The surface this nanobody covers is a stretch of β-strands and their adjoining loops, where aromatic and aliphatic side chains lie among polar ones. It belongs to MliC, the membrane-bound inhibitor of c-type lysozyme from Roseibium aggregatum.

Here is the target: MEKINPALRQLFAVLGLFVMVTNAAAQSLSMICENPGREYQVTYTLGNREIIVNPDTEQTRYRVLAVEEAEGKLIVAAQTPNGGPAVRVHFRPYRKMEYFVDGQVFQTDGCY

And here is the starting nanobody: EVQLVESGGGLVQAGGSLRLSCVASGIDIGDYLSAWYRQPPGNERDWVATIYGTTITAADSVKGRFTVSRDNAKNTLYLQMNSLEPEDTATYYCWDNRRQIWGQGTLVTVSS

Structure prediction before any mutation:
Amino acid sequence: MEKINPALRQLFAVLGLFVMVTNAAAQSLSMICENPGREYQVTYTLGNREIIVNPDTEQTRYRVLAVEEAEGKLIVAAQTPNGGPAVRVHFRPYRKMEYFVDGQVFQTDGCY
Amino acid sequence: EVQLVESGGGLVQAGGSLRLSCVASGIDIGDYLSAWYRQPPGNERDWVATIYGTTITAADSVKGRFTVSRDNAKNTLYLQMNSLEPEDTATYYCWDNRRQIWGQGTLVTVSS
């Protein structure tokens, strides 16, 4: 067991999870989702509070409304800024992307 | 090769009307979710209206003025725009949820 001051503990966290501890607001999670037509990337940017689909190409952006993060769960509800299409994005325990219209899920894509 | 091709944009005076079309090829848009977005000059792409089956939703800024419809036999999505205002000036894009793809856009310019 090592005794470390706050700066060294930050460095230890940084050496293992460096970017996550010092730049937690800049952290992101990504997964690949699929539907019958294609695969697509879904990225959650914690600091910007956005869900971005295909961030490197033609993007679709959803602003995060709520995050459920409890024992083994990470589920993000997000919606386009003008009250448009909404998604519920599951990162844990199972990865999937749920699409909403009029408050109802109409499509669920598996992710990995 | 899957394509969405928008048409019907142009220059129109405030108070006027335009009808945009989006013809899909290589996919059947069927009863999957389709949407119109727009990108004003110098701004990000913004949601306009969505159709899924018989369910239609629209951004508050266009409700009562814009109507989305779909002709499945022609594999075509429409946007009827009435009572146009200068702030409706944008490149309009159709989007298909099944393939997560965009059209190339059609420019609408509303002069005062």

Numbering runs sequentially along each chain, without an antibody scheme. Every structure and binding effect here was computed, and would need experiments to confirm it.

## Mutant 1: I101V

We began in CDR3, where Ile101 only grazed the target's Arg38. Our calculations indicated that I101V was neutral toward complex formation. Valine made no lasting contact, and although nearby contacts shifted, the missing methyl group apparently mattered little. The starting sequence remained the working design.

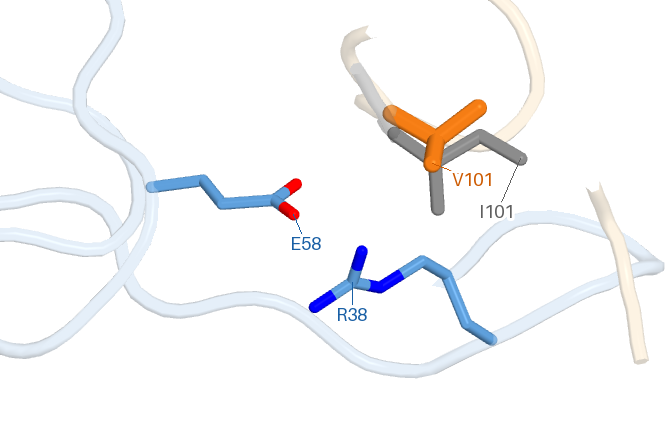
I101V is shown near target Arg38 and Glu58, with the old side chain gray, the new one orange and target residues blue. In every panel, a dashed line is a polar contact in that particular model; a bond that most other predictions lack is treated as absent in the text.

## Mutant 2: Y52N

Tyr52, in CDR2, rested against the target's Val101 and Phe106. So here's the deal with Y52N: it was predicted to bind worse, and was dropped. No reliable pose emerged, but a small polar amide would plausibly cover that hydrophobic pair poorly.

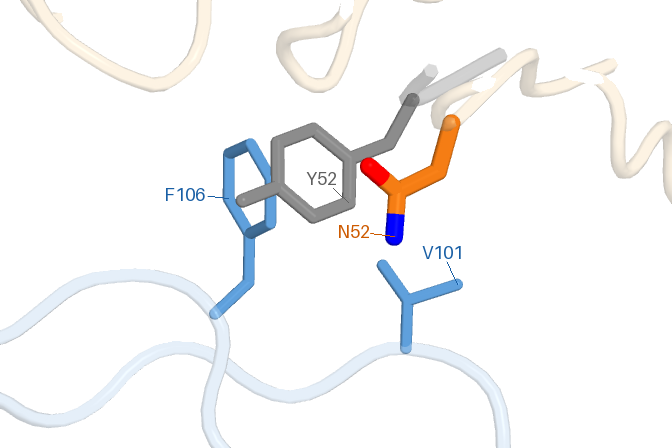
Y52N is shown with target Val101 and Phe106.

## Mutant 3: N97D

In CDR3, Asn97 lay against the target's Tyr99 and hydrogen-bonded to its Gln107. Carrying N97D, the modelled complex appeared far less stable than the working design, so asparagine stayed. The binder could not be placed with confidence. Aspartate has nearly the same shape, which points to its negative charge or the lost hydrogen-bond donor as the cause.

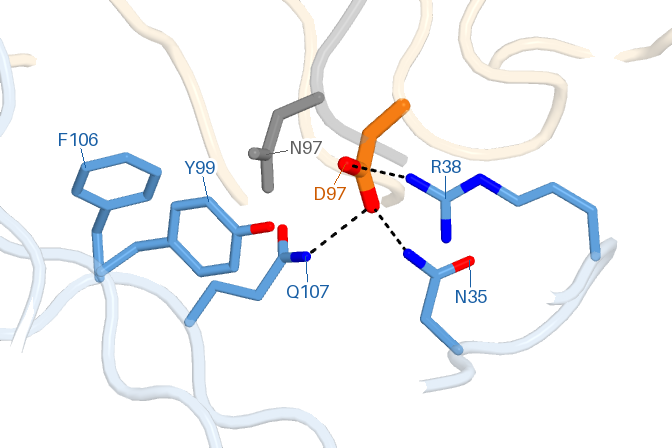
N97D is shown among target residues including Tyr99, Phe106 and Gln107.

## Mutant 4: L33T

Leu33, in CDR1, leaned on the target's Phe106. Our calculations indicated that L33T disfavored complex formation, and leucine was kept. The pose was too uncertain to read, though a shorter, β-branched side chain may fit the phenyl ring less well.

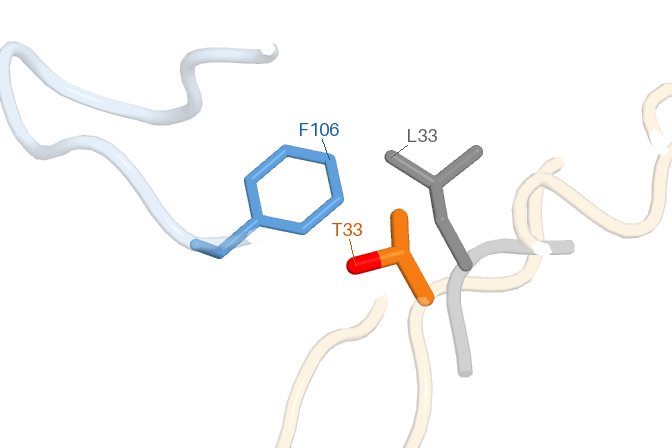
L33T is shown beside target Phe106.

## Mutant 5: W95T

Trp95, at the start of CDR3, only brushed the target's Thr60. As for W95T, it was predicted to bind about the same, and was not kept. Threonine had no steady partner. Elsewhere, framework Trp47 gained contacts with target Thr80 and Asn82, while other hydrogen bonds disappeared and binder Glu44 approached the like-charged target Glu50. Gains and losses may have cancelled.

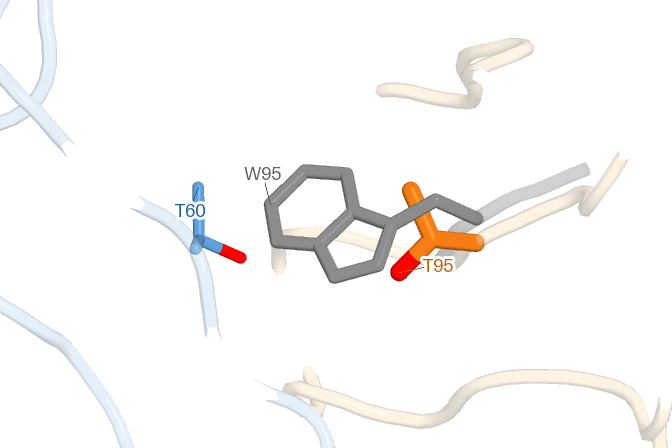
W95T is shown beside target Thr60.

## Mutant 6: R98Y

Arg98, in CDR3, met the target only through a backbone hydrogen bond to Asn35. Carrying R98Y, the modelled complex appeared more stable, and this became the working design. Tyrosine preserved that bond, settled against target Asn35 and Gly37, and hydrogen-bonded to the Gly37 backbone. Binder Gln100 also gained contact with target Arg38. Glycine leaves its backbone exposed, which probably suited a flat ring with a polar tip.

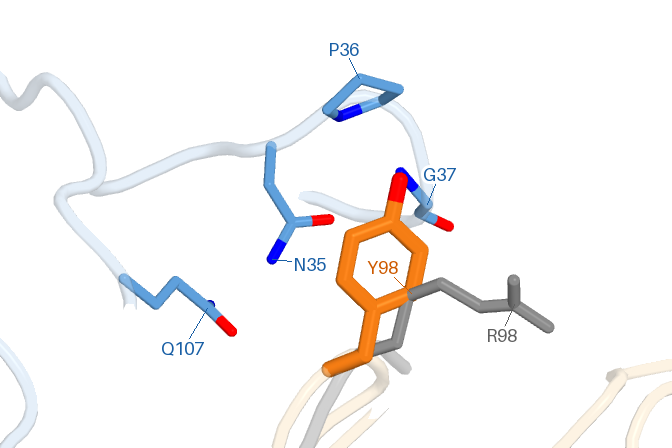
R98Y is shown with target Asn35, Pro36, Gly37 and Gln107.

## Mutant 7: Y52R

Back in CDR2, arginine replaced the tyrosine covering target Val101 and Phe106. Our calculations indicated that Y52R disfavored complex formation, so tyrosine stayed. Arginine reached both residues, and the contacts alone don't explain the loss. A flexible, charged chain is presumably a poorer partner for this hydrophobic patch than a ring.

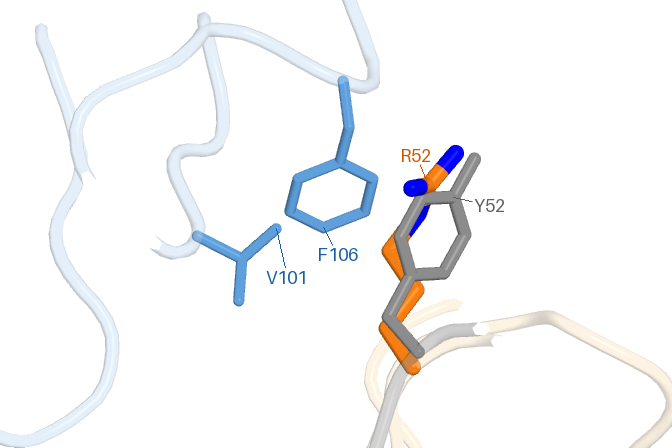
Y52R is shown with target Val101 and Phe106.

## Mutant 8: Q100Y

Gln100, in CDR3, touched target Arg38 and Val53, with a backbone hydrogen bond to that arginine and another hydrogen bond to the target's Tyr99. Here's the deal with Q100Y: it was predicted to bind far better, and joined R98Y in the working design.

The new ring nestled among target Tyr40, Val53, Thr60 and Tyr99, hydrogen-bonding to Tyr62 and Tyr99. It likely filled this aromatic pocket more fully while still satisfying its hydroxyl groups. Farther away, binder Tyr37 gained a hydrogen bond to target Thr80, and binder Thr55 and Trp95 met target Val101 and Pro85, respectively, while binder Thr57 left target Asp102.

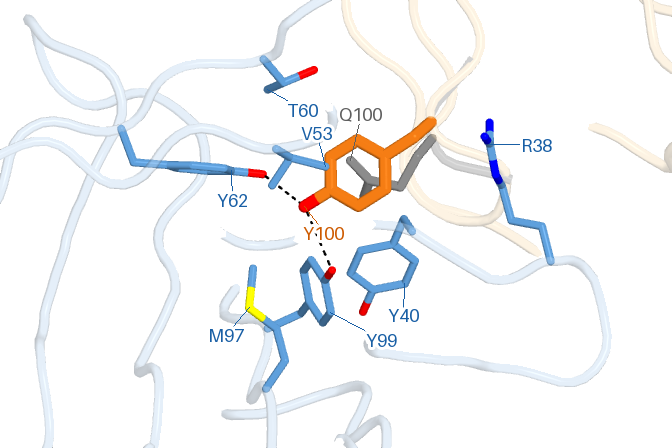
Q100Y is shown among target residues including Tyr40, Val53, Thr60, Tyr62 and Tyr99.

## Mutant 9: N97Q

At this stage, binder Asn97 simply rested on the target's Tyr99. Carrying N97Q, the modelled complex appeared more stable than the working design, and the replacement was carried forward. Glutamine touched the same ring, while binder Arg99 lost its packing against target Arg38. These contacts offer no clear explanation, though a longer neutral amide might sit more comfortably.

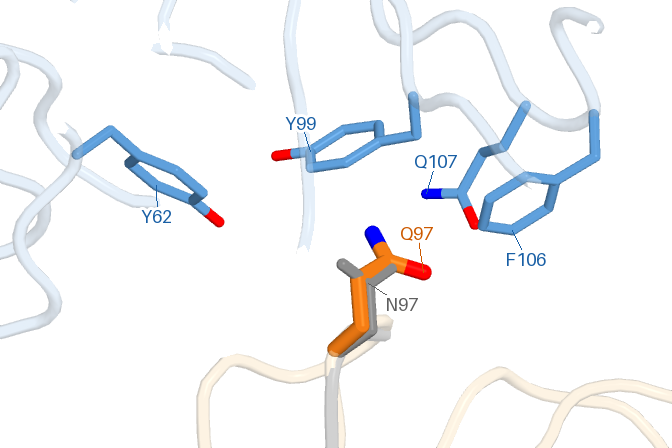
N97Q is shown with target Tyr62, Tyr99, Phe106 and Gln107.

## Mutant 10: I101V

In the altered CDR3, Ile101 still just skimmed target Arg38. Our calculations indicated that I101V was again neutral, so isoleucine remained. Valine found no steady contact, and binder Tyr100 lost its backbone bond to target Arg38 and its packing with target Tyr62, apparently at little cost.

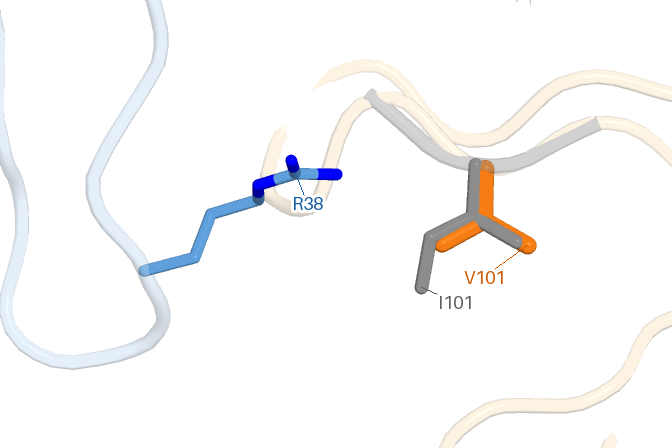
I101V is shown beside target Arg38.

## Mutant 11: W95Y

By now, binder Trp95 lay against target Thr60 and Pro85 and hydrogen-bonded to the threonine. The W95Y mutant was predicted to bind far worse, and was discarded. Tyrosine scarcely reached Thr60. Binder Tyr37 and Thr55 lost target Thr80 and Val101, respectively, although binder Thr57 regained target Asp102. Why had threonine been tolerated earlier? Probably because tryptophan was hardly engaged then, though the two replacements were never compared in the same background.

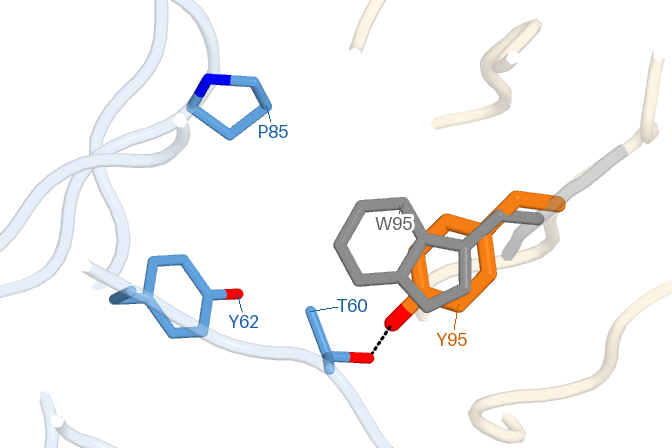
W95Y is shown with target Thr60, Tyr62 and Pro85.

## Mutant 12: L33V

Valine next replaced the CDR1 leucine beside target Phe106. Carrying L33V, the modelled complex appeared less stable than the working design, which stayed unchanged. Valine still touched Phe106, but binder Tyr100 lost its backbone bond to target Arg38. Since threonine also fared worse, leucine's reach and shape seemed to matter beyond hydrophobicity alone.

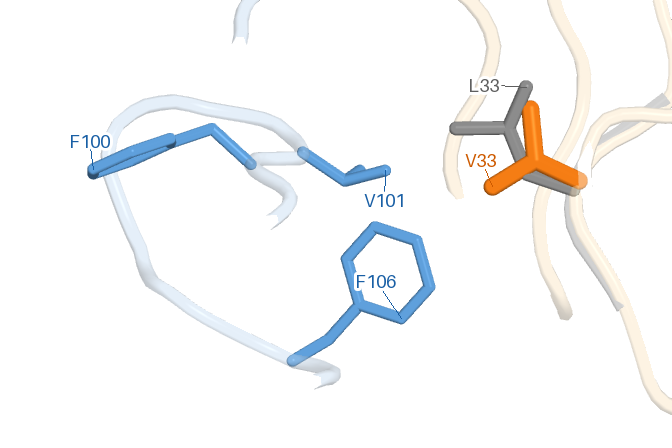
L33V is shown with target Phe100, Val101 and Phe106.

## Mutant 13: R99Y

Arg99, in CDR3, lay against target Gly37 and made a backbone hydrogen bond to target Arg38. Our calculations indicated that R99Y was neutral toward complex formation, and it was not adopted. Tyrosine kept both contacts and added packing against Arg38, perhaps offset by the loss of binder Tyr100's backbone bond to that residue.

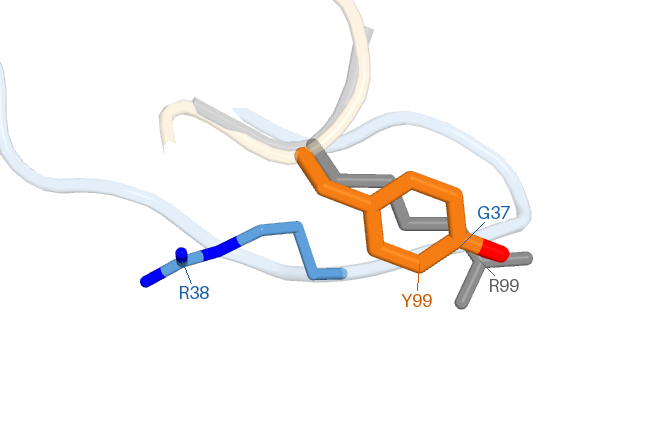
R99Y is shown with target Gly37 and Arg38.

## Mutant 14: R99S

The same arginine, next to target Gly37 and Arg38, then became a small serine. The story with R99S was that predicted binding stayed about the same, so arginine remained. Serine kept the backbone bond but lost the Gly37 contact. Binder Tyr98 picked up target Pro36, while binder Tyr100 lost its backbone bond to Arg38. Position 99 seemed to work mainly through its backbone.

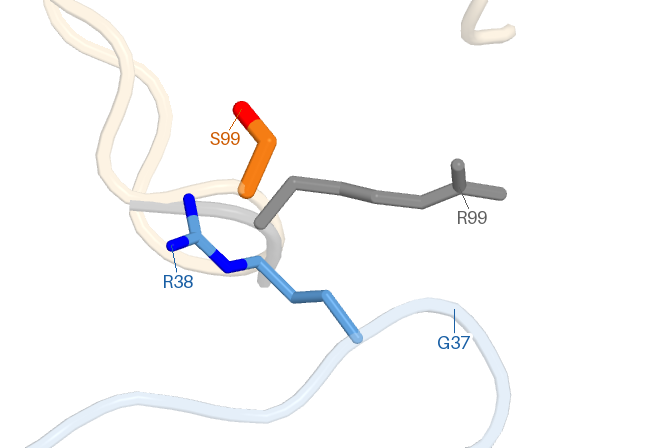
R99S is shown with target Gly37 and Arg38.

## Mutant 15: Y52W

A larger ring then replaced binder Tyr52 over target Val101 and Phe106. Carrying Y52W, the modelled complex appeared about as stable as the working design, which kept its tyrosine. Tryptophan covered the same pair, suggesting that an aromatic face sufficed and extra bulk added little.

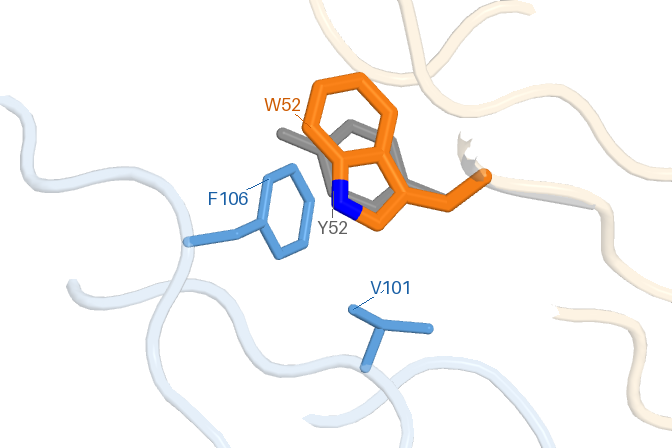
Y52W is shown with target Val101 and Phe106.

## Mutant 16: A59S

Ala59, in CDR2, made only glancing contact with target Asn82. Our calculations indicated that A59S was neutral toward complex formation, and alanine stayed. Serine's contact was just as faint, so its hydroxyl apparently found no useful partner.

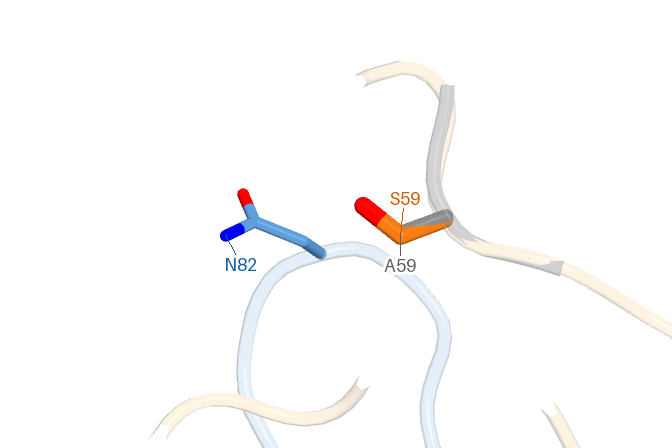
A59S is shown beside target Asn82.

## What this surface asks of a binder

The best design overall carried N97Q+R98Y+Q100Y. It was predicted to bind far better than the start, with a confidently modelled interface.

Here is its sequence: EVQLVESGGGLVQAGGSLRLSCVASGIDIGDYLSAWYRQPPGNERDWVATIYGTTITAADSVKGRFTVSRDNAKNTLYLQMNSLEPEDTATYYCWDQYRYIWGQGTLVTVSS

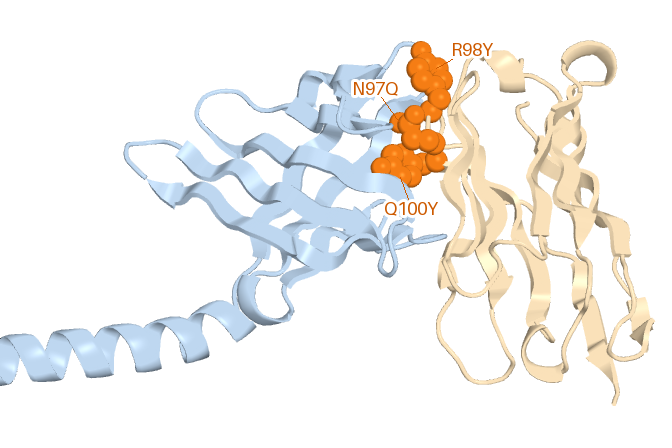
The whole final complex is shown with the target pale blue, the binder pale orange and the side chains of N97Q+R98Y+Q100Y as orange spheres.

The predictions favor an interface centred on CDR3. They favor tyrosine at binder position 100 for the target's tyrosine-lined pocket, tyrosine at 98 against target Asn35 and Gly37, and neutral glutamine at 97 against target Tyr99. With those in place, they favor tryptophan at 95 over target Thr60 and Pro85. The target's hydrophobic patch around Phe106 is best served by leucine at 33 and an aromatic ring at 52.

The binder's framework also took part, though it was never varied. Tyr37 and Trp47 covered the target from Thr80 to Pro85, Arg45 formed a salt bridge with target Glu58, and Trp102 lay along target Glu58 to Thr60.

Binder positions 59, 99 and 101 tolerated the replacements tried. The predictions argue against short β-branched residues at 33, against asparagine or arginine at 52, and most strongly against aspartate at 97 or trading an engaged Trp95 for tyrosine.